Student: The target is the Encephalitozoon cuniculi protein annotated as "Similarity to CELL APOPTOSIS-RELATED GENE TFAR19".

Target sequence: MDQSDELIRRILDERSLEALCTLKHINKEKGEGLQNMLVQHFYATRRPIVYDEYIEIAKKMEEKSSSPVVNFKRRGSFFDLDDI

Starting minibinder: HLSRLERRMLRRQRRFHRLMELMRDAIREYMEEEGIDDIEEVTFEDFERVFAEVVRRHGEDFEPEDIERLAEALAIYLAMPENLRQFLRKYLN

Structure prediction before any mutation:
């Protein structure tokens, strides 16, 4: 067990650690990427990470990897149909 | 010996794989019923319905907390369509 694995156990609450371990099992590369982001967040804030913060950081990681589908969807007039 | 947390994680990995075996069978039944020919056409909503049905049928074989934590972790990951398609191919195809 390396030092970063011991550190992350001290940074995260139990619920967040379980979620991270599940992600690492499903997709090792994304799980390790999220772990690195969580460690960086800890060094910036000097506070342990609660589950709500874990969720927001995880969503931010996934948003960085997604395409800008929302943008081309907004270019069209598809949502201009308003019955009100 | 393994720590308490490590023993819990190993147990959940085994239960994850067992649940995925049940999911694979249920997904194939669902696809036949709905006329879905390609597993990659399964939406997140379809996945949720199948997952709920498997839990309803087999929930006594799992601890409720394990199911809840797994569902939470999967929902964040699988809400992205690319992640869902990759997961379906890897675990449920």
């Amino acid at each position: 067990m390396d030092q970063s694995d011991e550190l992350i156990r001290r940074i995260l609450d139990e619920r967040s650690l379980e979620a991270l371990c599940t992600l690492k099992h499903i997709n090792k590369e994304k799980g390790e990427g999220l772990q690195n982001m969580l460690v960086q967040h800890f060094y910036a804030t000097r506070r342990p990470i609660v589950y709500d913060e874990y969720i927001e950081i995880a969503k931010k990681m996934e948003e960085k990897s997604s395409s800008p589908v929302v943008n081309f969807k907004r270019r069209g007039s598809f949502f201009d149909l308003d019955d009100i | 010996h393994l720590s308490r947390l490590e023993r819990r994680m190993l147990r959940r990995q085994r239960r994850f794989h067992r649940l995925m075996e049940l999911m694979r069978d249920a997904i194939r039944e669902y696809m036949e019923e709905e006329g879905i020919d390609d597993i990659e056409e399964v939406t997140f909503e379809d996945f949720e319905r199948v997952f709920a049905e498997v839990v309803r049928r087999h929930g006594e074989d799992f601890e409720p907390e394990d199911i809840e934590r797994l569902a939470e972790a999967l929902a964040i990951y699988l809400a992205m369509p690319e992640n869902l398609r990759q997961f379906l191919r890897k675990y449920l195809n």

Tutor: Every structure and binding outcome here is a computed prediction, and none comes from an assay.

Student: Is the binder with F16S predicted to bind less well than the starting design?

Tutor: Yes, less well. Helix 1 trades an aromatic ring for a small hydroxyl. Neither version docks convincingly, so contacts cannot explain the drop.

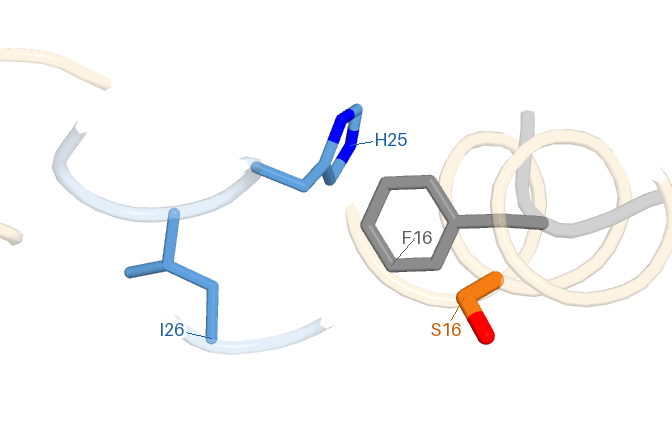
F16S near target His25 and Ile26, with the old side chain gray, the new one orange and target residues blue. Dashes in these pictures mark polar contacts in a single prediction; a bond that most other predictions lack is treated as absent in the text.

Student: How do R69Y, A73G and K90V rate together?

Tutor: They are predicted to hurt. The first two lie in helix 3, the third in helix 4. Glycine may loosen its helix, but with no reliable placement before or after, that is a guess.

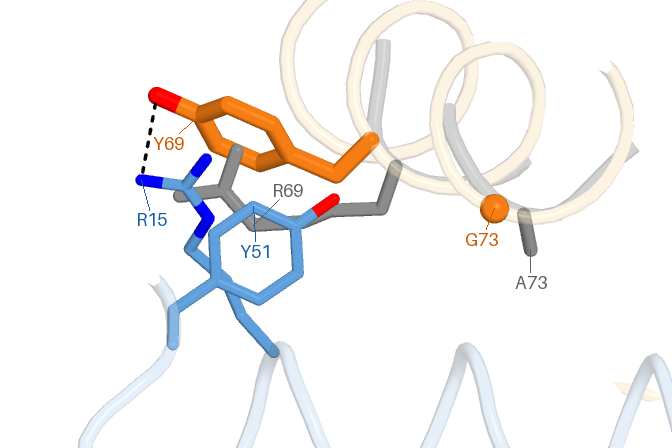
R69Y and A73G near target Arg15 and Tyr51, with the old binder overlaid on the new pose.

Student: Would ordering R4L, E6D and R12P give me a better binder?

Tutor: No, a worse one is expected. All three sit in helix 1, which proline could disrupt, though the binding arrangement remains too uncertain to tell.

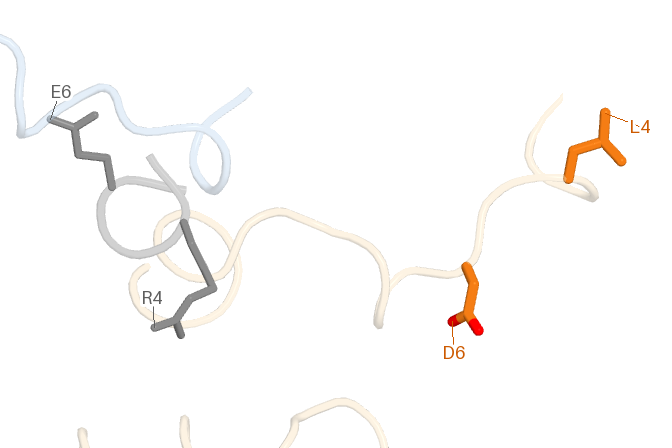
E6D and R4L, with the old binder overlaid on the new pose and no target residue near enough to draw.

Student: Is R69M alone expected to weaken binding?

Tutor: No, it does about as well. Swapping a positive charge for a flexible hydrophobic chain in helix 3 leaves the docking unresolved. The starting design remains the current lead.

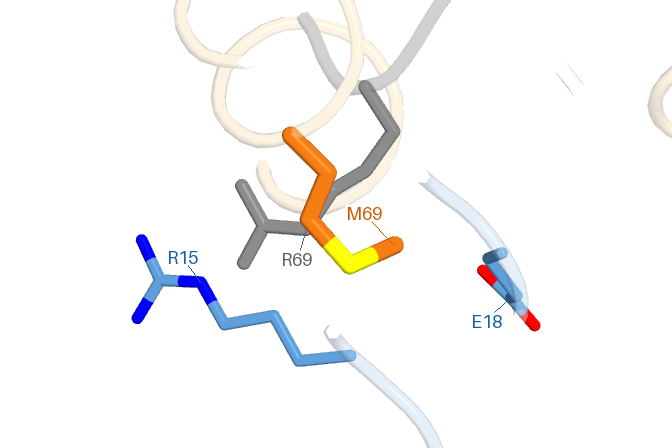
R69M near target Arg15 and Glu18.

Student: Do H17N, L74V and K90Q help or hurt?

Tutor: They hurt, by prediction. They shorten side chains in helices 1 and 3 and remove a charge from helix 4, but there are still no trustworthy contacts to compare.

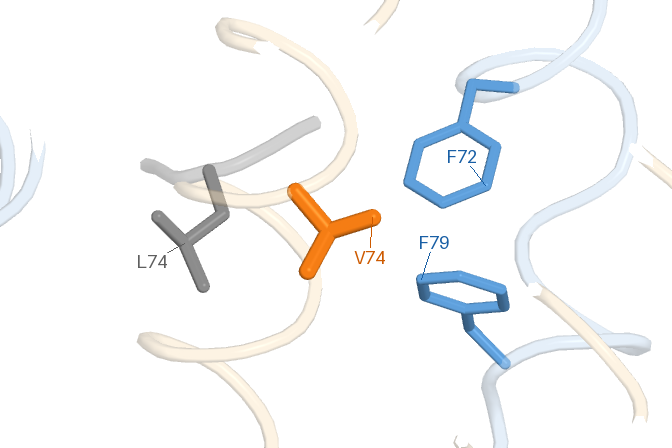
L74V near target Phe72 and Phe79, with the old binder overlaid on the new pose.

Student: Should I expect a better binder from F44E, E68R and M80N?

Tutor: Yes, a far better one, and it becomes the current lead. The binder now docks convincingly. Glu44 in helix 2 rests against target Phe78, and Asn80, in a loop, hydrogen-bonds to target Glu62, polar chemistry that methionine cannot match. Arg68 in helix 3 lies near target Arg15, normally an unfavorable pairing. No single substitution can be given the credit.

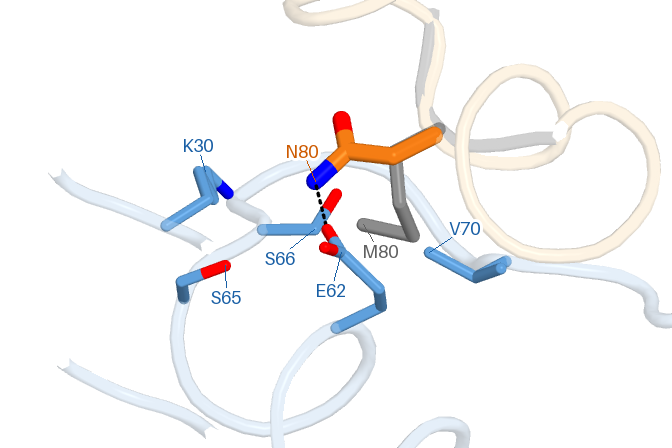
M80N among target Lys30, Glu62, Ser65, Ser66 and Val70, with the old binder overlaid on the new pose.

Student: Does adding R69M and A73N lower predicted binding?

Tutor: No, it improves, and this pair is carried forward. In helix 3, Arg69 forms a salt bridge with target Glu18 but also crowds the positive target Arg15. Met69 lies against both without a charge, plausibly easing repulsion. Position 73 goes from alanine touching target Thr22 to asparagine touching target Ala19, while binder Leu5 loses target Leu17. R69M made little difference in the undocked starting design, so either the background or A73N may matter.

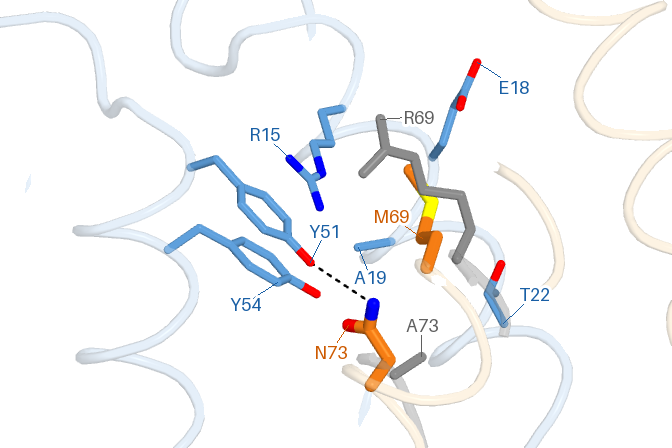
R69M and A73N with target Arg15, Glu18, Ala19, Thr22, Tyr51 and Tyr54.

Student: What is the verdict on R8K, N73I and Y77L?

Tutor: They hurt predicted binding badly, and the docking becomes unreliable. In the current lead, Arg8 in helix 1 forms salt bridges with target Glu14 and Glu18, and Asn73 touches target Ala19. Tyr77 in helix 3 nestles against target Leu23, Ile26 and Asn27, hydrogen-bonding to the last. Leucine lacks that hydroxyl and lysine has a smaller charged head than arginine, so there are several suspects.

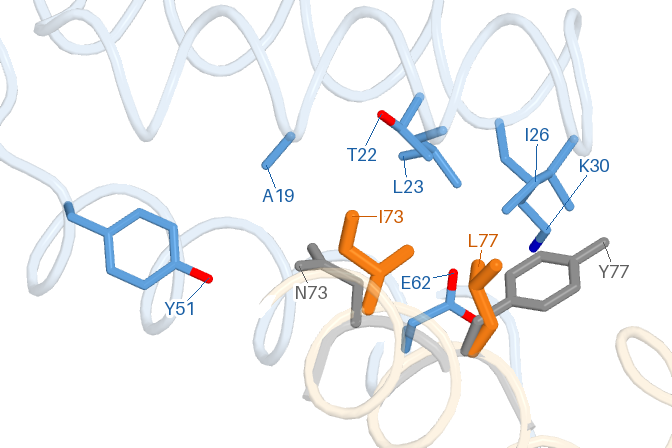
Y77L and N73I with target Ala19, Thr22, Leu23, Ile26, Lys30, Tyr51 and Glu62.

Student: Would I get a better binder by ordering I76A?

Tutor: No, a far worse one is predicted. Ile76 in helix 3 fits against target Ile55, Ala58 and Lys59, and with alanine there the complex is no longer well defined. This lone substitution suggests that the patch needs hydrophobic bulk beyond a methyl group.

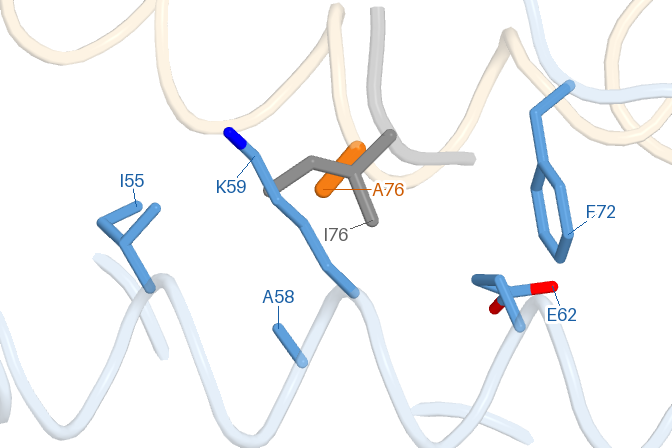
I76A with target Ile55, Ala58, Lys59, Glu62 and Phe72.

Student: Is the design with L10A and E44F modelled to bind less well than the current lead?

Tutor: No, about as well, and it is not adopted. Position 10 in helix 1 makes no lasting target contact either way. In helix 2, Phe44 meets target Phe79, whereas Glu44 meets target Phe78. Binder Glu48, Glu72 and Asn73 lose contacts with target Phe78, Arg15 and Ala19, respectively. Glutamate at 44 thus seems dispensable here.

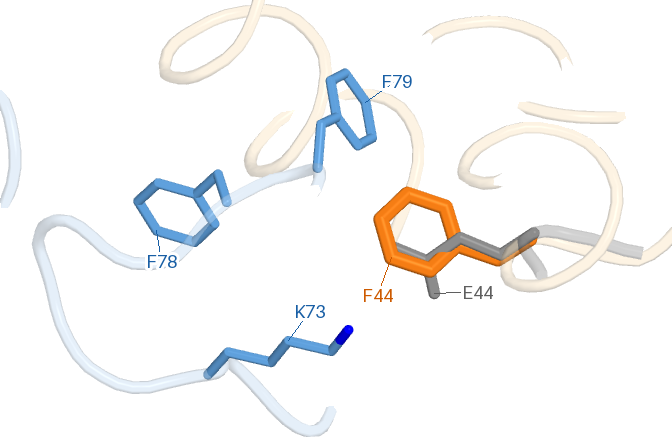
E44F with target Lys73, Phe78 and Phe79.

Student: How would you rate R8N, Y77L and Y91L?

Tutor: They hurt greatly in the prediction, leaving no dependable docking. Asparagine cannot reproduce Arg8's salt bridges, and Tyr77's hydroxyl is again removed. Tyr91 in helix 4 normally touches target Ile26 and hydrogen-bonds to the backbone of target His25, a bond leucine's side chain cannot make. Any of these losses could contribute.

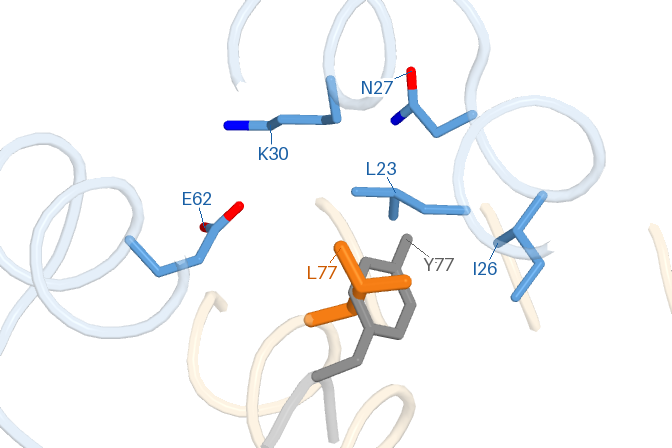
Y77L with target Leu23, Ile26, Asn27, Lys30 and Glu62.

Student: Would A52V, P64G and F87E make a better binder to order?

Tutor: No, the expected result is far worse, with uncertain placement. Ala52 in helix 2 and Pro64 in helix 3 have no persistent target contacts, though changing them could affect the fold. Phe87 in helix 4 leans on target Ile26, a hydrophobic partner probably ill suited to glutamate.

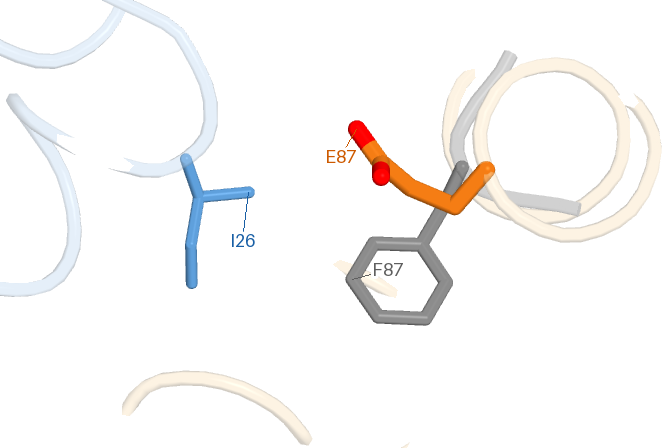
F87E beside target Ile26.

Student: Do L5Y, E44D and E82D reduce predicted binding?

Tutor: Yes, sharply, and the model cannot settle the complex. In the current lead, Leu5 in helix 1 only grazes target Arg9 and Glu14, Glu82 in helix 4 brushes target Ser67, and Glu44 touches target Phe78. These modest contacts do not explain so large a drop.

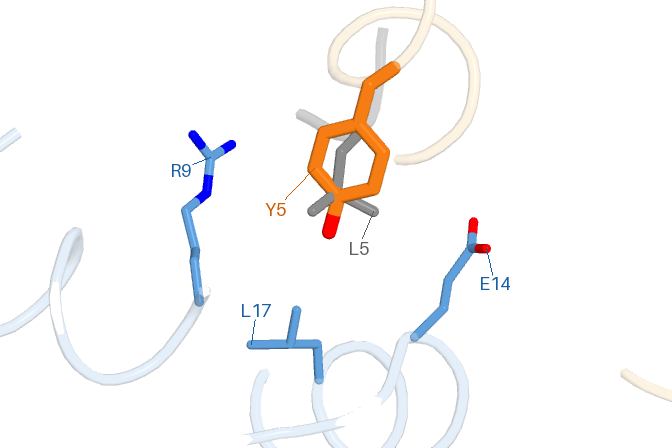
L5Y near target Arg9, Glu14 and Leu17, with the variant overlaid on the earlier design's pose.

Student: Are R12H and F51I helpful, harmful or neutral?

Tutor: Very harmful, as computed, with no convincing docking left. Arg12 in helix 1 forms a salt bridge with target Glu18, which shorter, mostly neutral histidine is unlikely to preserve. Phe51 in helix 2 meets target Phe79, and isoleucine removes that aromatic pairing. Their shares cannot be separated.

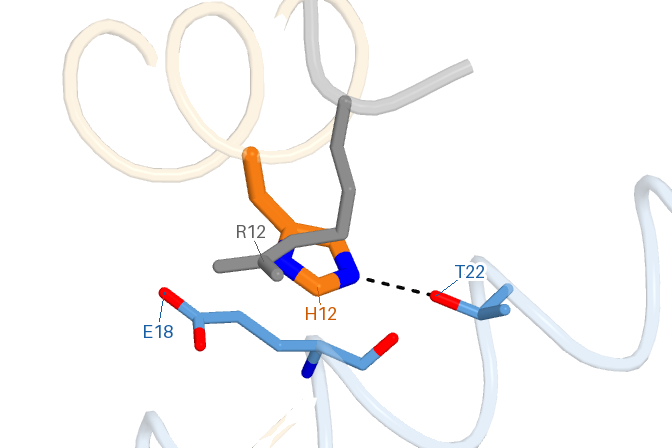
R12H with target Glu18 and Thr22.

Student: If I order R8K, F51I and E72D, do I get a better binder?

Tutor: No, the prediction is far worse and the placement doubtful. Glu72 in helix 3 forms a salt bridge with target Arg15 and a hydrogen bond with target Tyr51, and aspartate may fall short of them. But R8K and F51I also appear in earlier designs that lose their docking, so the cause stays open.

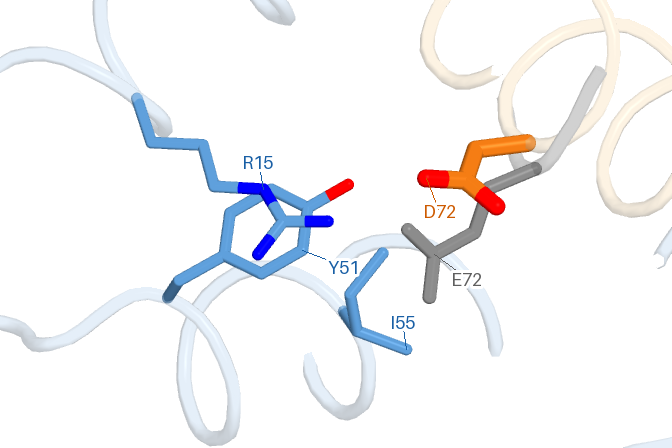
E72D near target Arg15, Tyr51 and Ile55, with the variant overlaid on the earlier design's pose.

Student: Is binding expected to fall with M9V and F87L?

Tutor: Yes, steeply, although the binder stays docked. Met9 in helix 1 spans target Leu17, Glu18 and Cys21, while valine misses Leu17. Leu87 only skims target Ile26, which phenylalanine covers. Binder Val55 also loses target Ile84. Binder Leu5 now reaches target Leu17 and binder Gln86 hydrogen-bonds to target Asn27, but these gains apparently cannot offset the thinner hydrophobic contact.

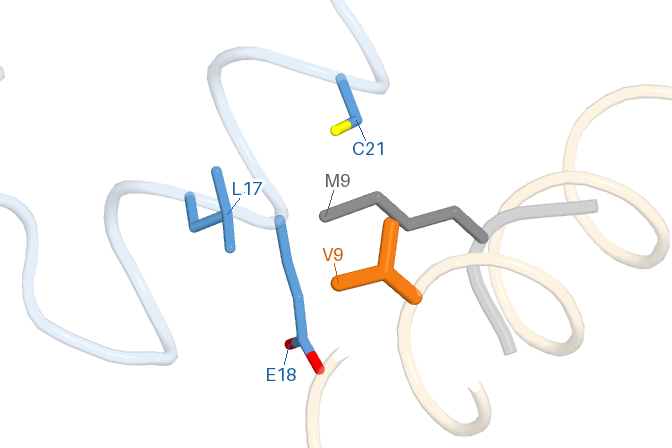
M9V with target Leu17, Glu18 and Cys21.

Student: How does K90L rate?

Tutor: Roughly neutral in the prediction, so the current lead stands. Lys90 in helix 4 hydrogen-bonds to the backbone of target Ile26, whereas leucine finds no regular partner. Binder Gln86 gains a hydrogen bond to target Asn27, and binder Asn73 loses target Ala19. The lysine's bond appears expendable or compensated.

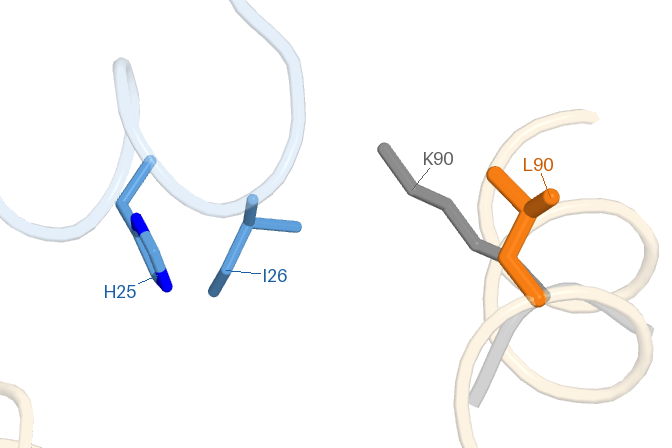
K90L near target His25 and Ile26.

Student: Would ordering E72Q improve on what I have?

Tutor: Yes, it is predicted to bind better and becomes the current lead. Glutamine replaces the salt bridge to target Arg15 with a hydrogen bond and keeps the bond to target Tyr51. Binder Met69 now touches target Ala19, binder Asn73 switches to hydrogen-bonding with that residue's backbone, and binder Leu5 regains target Leu17. Binder Asn83 loses its bond to target Lys30. Reach and hydrogen bonding seem to matter more than charge at 72.

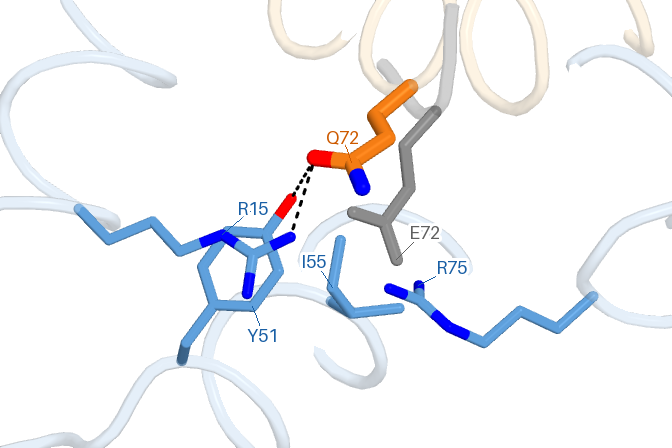
E72Q with target Arg15, Tyr51, Ile55 and Arg75.

Student: Which design is best overall?

Tutor: That one, combining F44E, E68R, R69M, E72Q, A73N and M80N. It has a confidently modelled interface and is predicted to bind far better than the starting design.

Final sequence: HLSRLERRMLRRQRRFHRLMELMRDAIREYMEEEGIDDIEEVTEEDFERVFAEVVRRHGEDFEPEDIRMLAQNLAIYLANPENLRQFLRKYLN

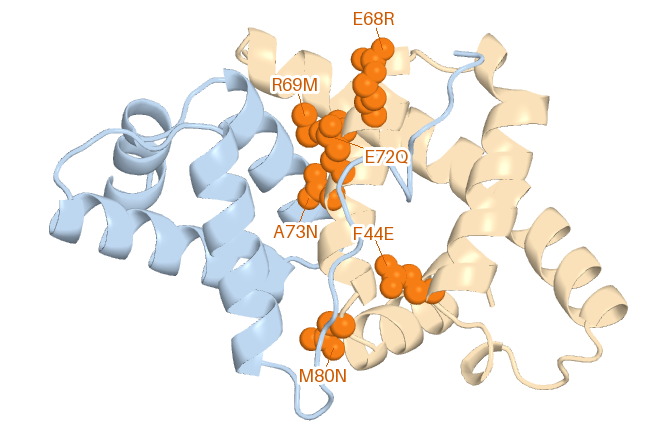
The final complex, with the target pale blue, the binder pale orange and side chains differing from the start as orange spheres.

Student: What does this target want from a binder?

Tutor: The predictions favor hydrophobic bulk at binder position 76, against target Ile55, Ala58 and Lys59, and neutral glutamine at 72, bonding to target Arg15 and Tyr51. Single substitutions support both.

The rest is inferred from grouped substitutions and contacts. On the binder, the models favor Arg8 and Arg12 facing the acidic patch of target Glu14 and Glu18, long hydrophobic chains at 9 and 69, and asparagines at 73 and 80 for the target's Ala19 backbone and Glu62. They also favor binder Tyr77, Phe87 and Tyr91 around target Ile26, and binder Phe51 against target Phe79.

Binder positions 10, 44 and 90 show some tolerance. The predictions argue against shrinking the hydrophobic anchors, replacing the arginines at 8 and 12, removing the tyrosine hydrogen bonds or putting a charge beside target Ile26.